# Reviewing a minibinder against a TubC docking domain

The chemical problem at this site is to cover three kinds of surface at once: a strand edge with exposed backbone and acidic residues at one end, a loop rich in alanine and proline, and a helix mixing polar and nonpolar side chains. They belong to a TubC N-terminal docking domain-containing protein from Bradyrhizobium. Every structure and outcome here is computed, and none is measured.

Target sequence: MSAAEALKAAGAAGIRLVLDGEDLVLTAAEAPPDEVLSGLSRHKPEIVALLRPTRNSWCEVDWRAFFDERAGIIEFDGGMKRADAEARAFECCIVEWLDRNQVRSAPDCCVHCGQVDELVPFGTEESGHAWLHSRCWEEWHANRKATAAAVLSFMLIGCP

Starting binder: NSEELKEEIRKEIKKKGEKYPSLTEDSSEISAEELREIFKILQKLKENGEIEDYQIRLRDPSQ

Backbone model:
């Protein structure tokens, strides 16, 4: 189980997570299942790292402001119902998160499967490169989007 | 055992008289079972009206 999978499971179980300094603060409407709590406990350092803003990253307040601005523009300019505008705004947040949290790796093994040979670089000279097999990119990218969605759901849902 | 834990937590909360308790636990030592039991105790107190809500803070004392 990965940290992103643990976050997703926690969200599905109704747990709210907020990072306060080094502390992971939990609330829930009902007692969560053991396996969900075990995943959070085992992956606490990784979850904290996923939730902590980096030098180029936004905190919860920034993400809320970005989301609200995008949803409003899409609703008014696109003539869209608010719920549909919010779905599109969330996709914009995923794209922005991926841009702000780009992965760099050494060209020694695939960052997705860990095997060697036939690695190609993904990324730019400025952001650095993640080294993968071409065949691993689609699944790796889908996992990256799932991580972004999990993190952003907690930041946007947990901040009224 | 879980009954002793329940009674200890109830005593602590009643002693303080807090409506919004925040329990801090050592994330490196607490088991998932203990954490689940703490959630059950806090949820029961909320359902009984003894508290209005709660949170659990996982802290790693080593840095």
């Amino acid at each position: 189980m990965s940290a992103a999978e643990a976050l997703k499971a926690a969200g599905a179980a109704g747990i709210r997570l907020v990072l306060d300094g080094e502390d992971l603060v939990l609330t829930a409407a009902e007692a969560p299942p053991d396996e969900v709590l075990s995943g959070l406990s085992r992956h606490k350092p990784e979850i904290v790292a996923l939730l902590r803003p980096t030098r180029n990253s936004w905190c919860e307040v920034d993400w809320r402001a970005f989301f609200d601005e995008r949803a409003g523009i899409i609703e008014f300019d696109g003539g869209m119902k608010r719920a549909d505008a919010e779905a599109r705004a969330f996709e914009c947040c995923i794209v922005e998160w991926l841009d702000r949290n780009q992965v760099r790796s050494a060209p020694d093994c695939c960052v997705h499967c860990g095997q060697v040979d036939e690695l190609v670089p993904f990324g730019t000279e400025e952001s650095g490169h993640a080294w993968l097999h071409s065949r691993c990119w689609e699944e790796w990218h889908a996992n990256r989007k799932a991580t972004a969605a999990a993190v952003l759901s907690f930041m946007l849902i947990g901040c009224p | 055992n879980s009954e002793e834990l329940k009674e200890e937590i109830r005593k602590e909360i009643k002693k303080k008289g807090e409506k919004y308790p925040s329990l801090t636990e050592d994330s490196s030592e607490i088991s998932a079972e203990e954490l689940r039991e703490i959630f059950k105790i806090l949820q029961k107190l909320k359902e009984n009206g003894e508290i209005e809500d709660y949170q659990i803070r996982l802290r790693d004392p080593s840095q």

The 63-residue binder pairs its second strand with target L24 and L26 and lays its second helix across the target's loop and helix. Each step makes one or more swaps in the running best and is compared with it.

## 1. E33K + N48E

In the binder's second helix, E33 grazes target D34, while N48 has no steady contact. The pair outperforms the start in silico and becomes the running best.

K33 still only grazes D34 and E48 remains unengaged, but binder R36 gains a hydrogen bond to the target P32 backbone and contact with P33. Removing a negative charge near D34 may help, though neither swap is tested alone.

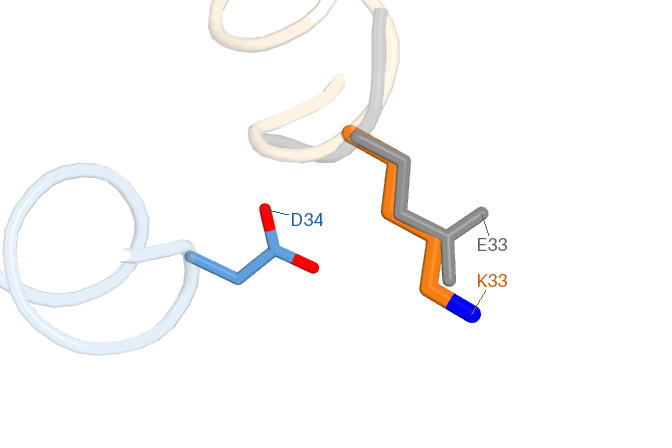
Binder E33K beside target D34, with the old side chain gray, the new one orange and target residues blue. Here and below, any dashes link polar atoms that lie close in one sampled model; the text follows the consensus of the predictions, so the two can differ.

## 2. Y54N + I56W

Binder Y54, in a loop, hydrogen-bonds to the target A28 backbone, and I56 pairs backbone to backbone with target L26. The predicted effect is strongly negative.

The binder has no reliable modelled placement. Asparagine may be too short to replace tyrosine, or tryptophan too bulky beside the paired strands.

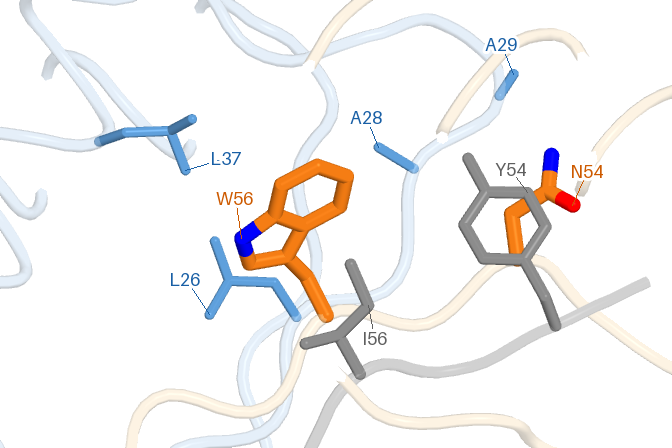
Binder Y54N + I56W near target L26, A28, A29 and L37.

## 3. R36I + R59V

Binder R36 bonds to the target P32 backbone, lies against P33 and L37, and forms a salt bridge with D34. Binder R59 forms another with target D23. The calculation heavily disfavors the pair.

No dependable complex emerges. Neither new side chain can form hydrogen bonds or offset an acidic neighbor, which plausibly weakens both ends of the interface.

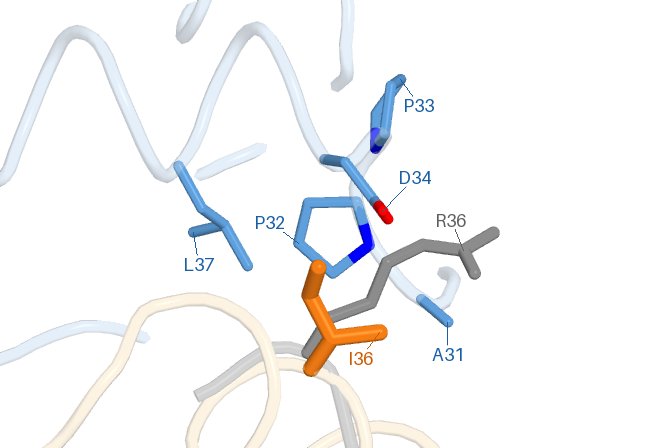
Binder R36I beside target A31, P32, P33, D34 and L37.

## 4. Y54V

This swap alone replaces the binder tyrosine that bonds to the target A28 backbone. It is predicted to bind worse.

V54 merely brushes target L26 and T27. Some contacts form elsewhere, but binder S27 loses target K44, and binder A32 loses target L37 and S38. Valine probably lacks the reach and polar tip needed to hold the loop.

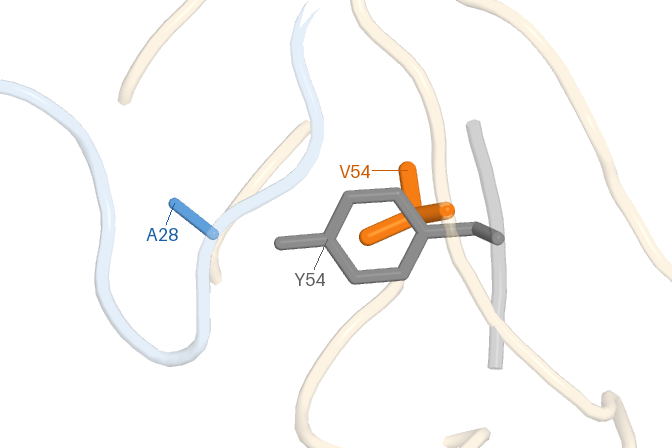
Binder Y54V near target A28.

## 5. L35H + K40P

In the binder helix, L35 rests on target L37 and K40 just reaches target A31. The pair underperforms badly in silico.

The modelled binding position becomes uncertain. Proline could disrupt the helix, and histidine puts a polar ring against a leucine, so either may be responsible.

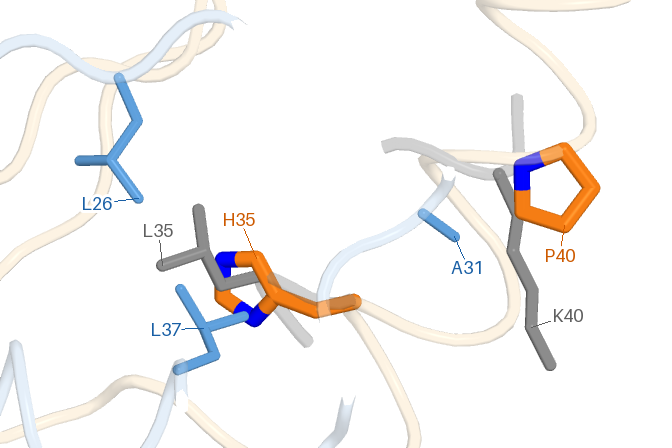
Binder L35H + K40P near target L26, A31 and L37.

## 6. P61L

P61, in the binder's tail, makes no lasting contact with the target. The swap is favored by the calculation and joins the running best.

L61 makes none either, although binder Y54 gains a backbone hydrogen bond to target T27. Freeing the tail from proline might let the strand settle, but direct contacts do not explain the gain.

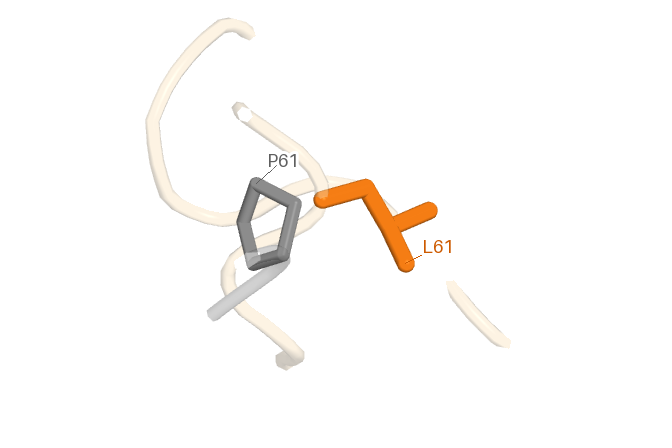
Binder P61L, with no target residue close enough to draw.

## 7. F39L + I56L

Binder F39 nestles among target L26, T27, A28, A31, P32 and L37, while I56 pairs with the L26 backbone. Together the swaps are predicted to be very harmful.

Although both keep a hydrophobic side chain, no convincing arrangement results. Leucine may underfill the space the ring occupies, and losing isoleucine's strand-favoring branch could also matter.

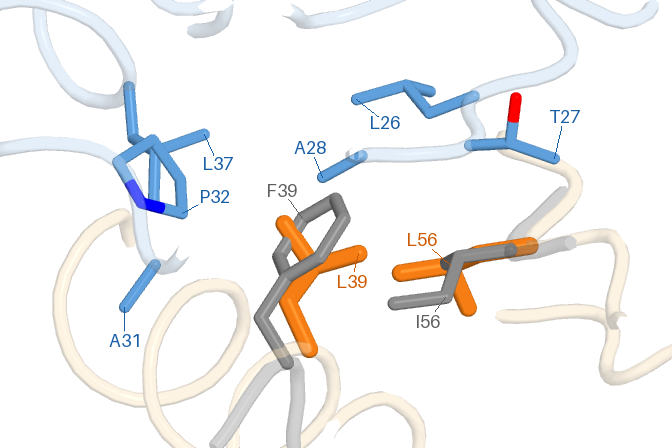
Binder F39L + I56L among target L26, T27, A28, A31, P32 and L37.

## 8. R36Q + Q55M

Binder R36 bonds to the target P32 backbone and touches P33, D34 and L37. On the binder strand, Q55 lies against target V25. The predicted effect is neutral, and the running best stands.

Q36 keeps the P32 bond and D34 contact, and M55 still covers V25. A hydrogen-bond donor may suffice at position 36, unless the swaps offset each other.

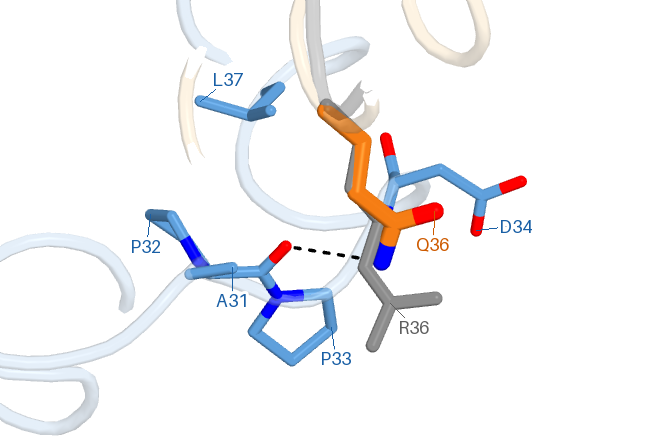
Binder R36Q beside target A31, P32, P33, D34 and L37.

## 9. Q43L

Binder Q43, in the helix, now only skims target A29 and E30. The swap is predicted to be helpful and is carried forward.

L43 settles against target A29, E30 and A31, while binder Y54 gains packing with target T27 and binder A32 with target D34. Leucine likely suits the alanine methyl groups better than a loosely engaged amide does.

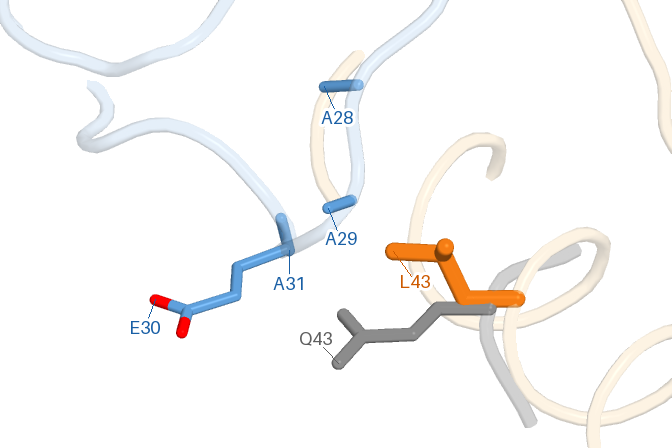
Binder Q43L against target A28, A29, E30 and A31.

## 10. Y54V

Binder Y54 now lies against target T27 and hydrogen-bonds with both T27 and A28. With valine there, the design underperforms in silico.

V54 makes only glancing contact with target L26 and T27, and binder R36 loses its salt bridge to target D34. New packing by binder Q55 and L58 apparently cannot replace the tyrosine's hold.

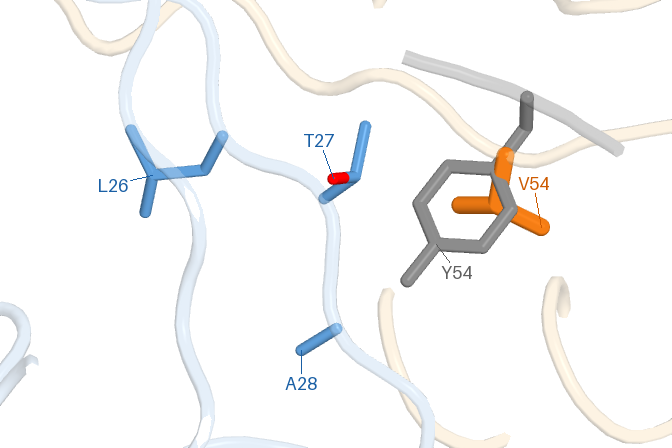
Binder Y54V near target L26, T27 and A28.

## 11. K33I + R59Y

Binder K33 sits at the fringe of target D34, and R59 forms a salt bridge with target D23. The predicted effect is negative.

I33 remains marginal, while Y59 only brushes target D23 and K44. The lost salt bridge is the likelier cause, consistent with step 3, though both swaps remove positive charge.

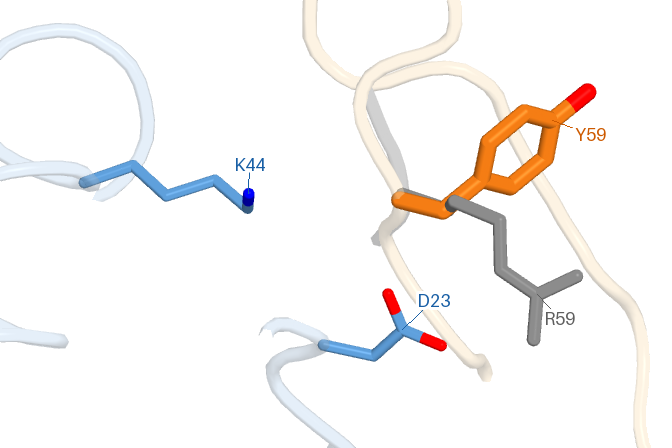
Binder R59Y near target D23 and K44.

## 12. A32G + D53K

Binder A32 packs against target D34, L37 and S38, and loop residue D53 faintly touches target T27. The pair is predicted to bind better and becomes the running best.

G32 makes a backbone hydrogen bond to target S38, and K53 has no stable contact. Binder S27 gains a bond to target S41 and binder K33 packs against D34, while binder R36 loses its salt bridge and its contact with target L37. Dropping the methyl group may let the helices approach, or lysine may suit the acidic surface; the pair cannot separate these explanations.

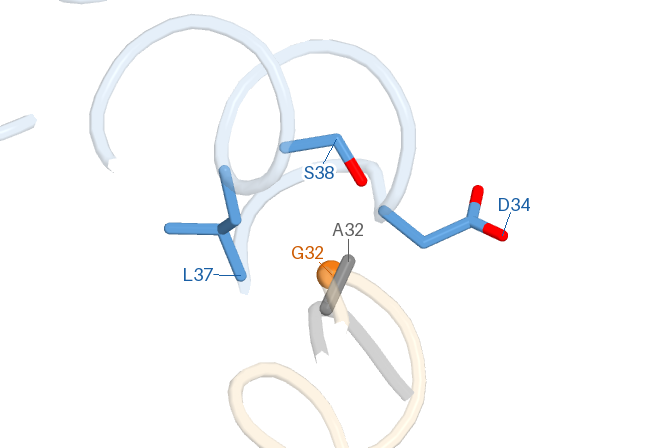
Binder A32G beside target D34, L37 and S38.

## 13. I56V + R57V

Binder I56 pairs with target L26. R57 lies across target D23 and V25, forming salt bridges with D20 and D23. The swaps are predicted to be harmless, without displacing the running best.

V56 preserves the pairing, and V57 keeps the packing without the salt bridges. Valine's preference for strands, or new contacts from binder L58 to target L40 and S41, may compensate.

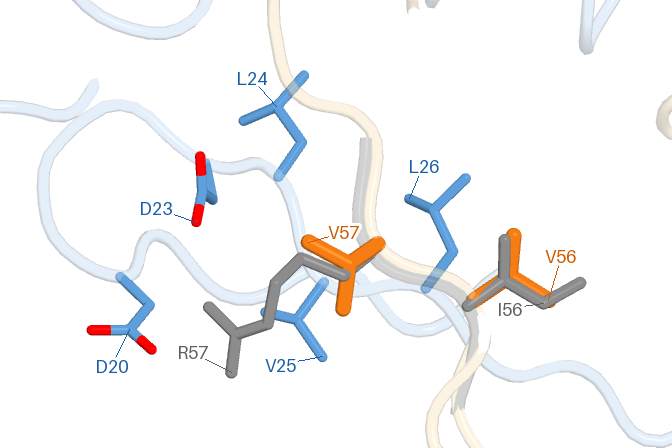
Binder I56V + R57V along target D20, D23, L24, V25 and L26.

## 14. R36H

Binder R36 now touches target A31 and D34 and bonds to the P32 backbone. The calculation shows no clear preference, so arginine stays.

H36 reproduces these contacts, though binder G32 loses its bond to target S38. Like glutamine, histidine can donate a hydrogen bond, which isoleucine in step 3 cannot. That ability appears more important here than a full charge.

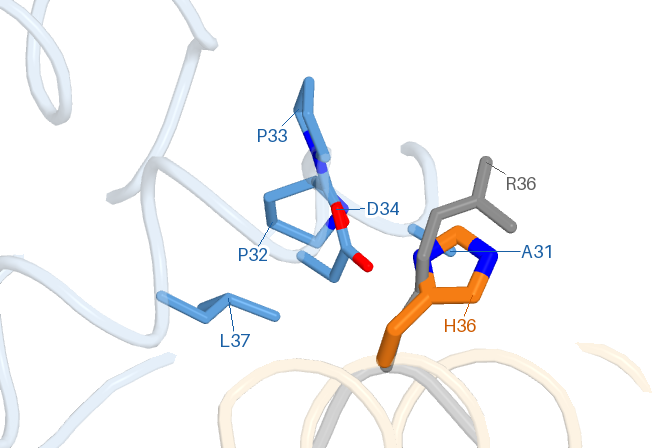
Binder R36H beside target A31, P32, P33, D34 and L37.

## 15. F39V + K40W

Binder F39 spans the target's strand, loop and helix, whereas K40 hardly reaches target A31. The pair is strongly disfavored by the calculation.

V39 retains only target A31 and P32, W40 stays peripheral, and binder L43 loses its contact with A31. As in step 7, shrinking the phenylalanine probably leaves a gap, though it is never swapped alone.

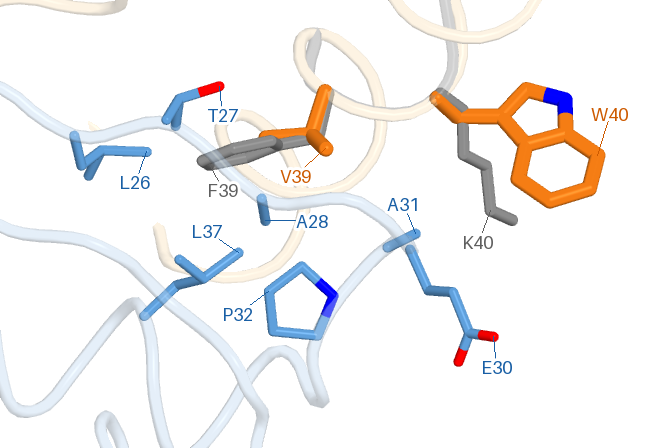
Binder F39V + K40W near target L26, A28, A31, P32 and L37.

## 16. Y54V

Binder Y54 still packs against target T27 and bonds to T27 and A28. Valine is predicted to be harmful in this background too.

V54 only grazes target L26, T27 and A28. The same outcome in three backgrounds suggests that a small hydrophobic residue cannot replace the tyrosine.

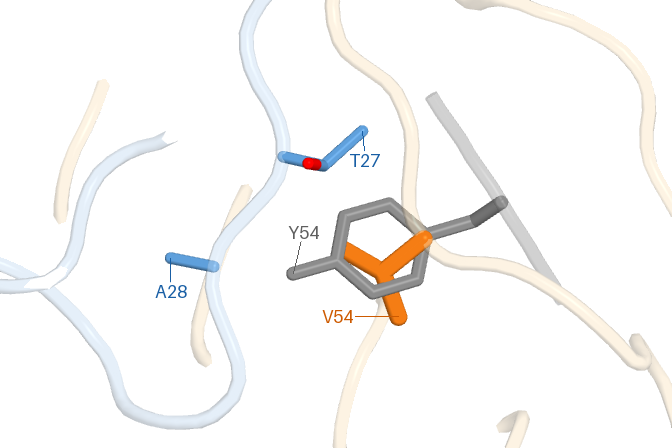
Binder Y54V near target T27 and A28.

## What the predictions favor

The overall best comes from step 12 and carries A32G + E33K + Q43L + N48E + D53K + P61L. It far outperforms the start in silico, with a confidently modelled interface.

Final binder: NSEELKEEIRKEIKKKGEKYPSLTEDSSEISGKELREIFKILLKLKEEGEIEKYQIRLRDLSQ

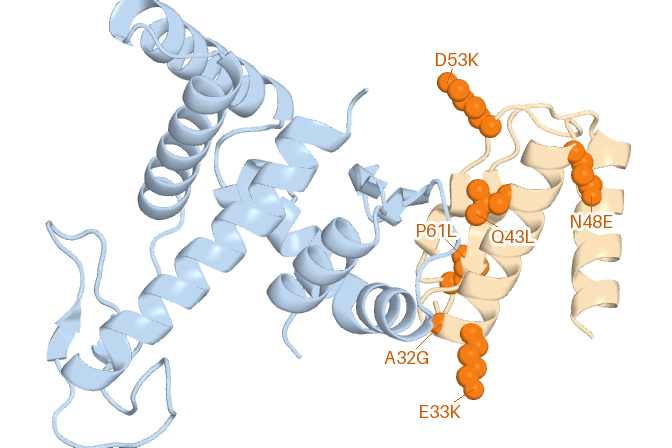
The final complex, with the target pale blue, the binder pale orange and side chains that differ from the start as orange spheres.

The predictions favor a binder strand that pairs through positions 56 and 58 with target L26 and L24, with isoleucine or valine at 56. Arginine at 59, facing target D23, appears worth keeping, while the charge at 57 seems dispensable. Binder Y54 holds the target's loop and has the clearest single-swap support for staying unchanged.

On the binder helix, the calculations favor a large aromatic residue at 39, leucine at 43 against the target's alanines, and a hydrogen-bond donor at 36 for the target P32 backbone. Leucine at 35 covers target L37. Glycine at 32 and lysine at 33 fit the target helix, though each arrives with another swap.

The predictions argue against valine at 54. On the less certain evidence of paired swaps, they also discourage shrinking F39, tryptophan or leucine at 56, a polar residue at 35, proline within the helix, and removing the positive charge opposite target D23 at binder position 59.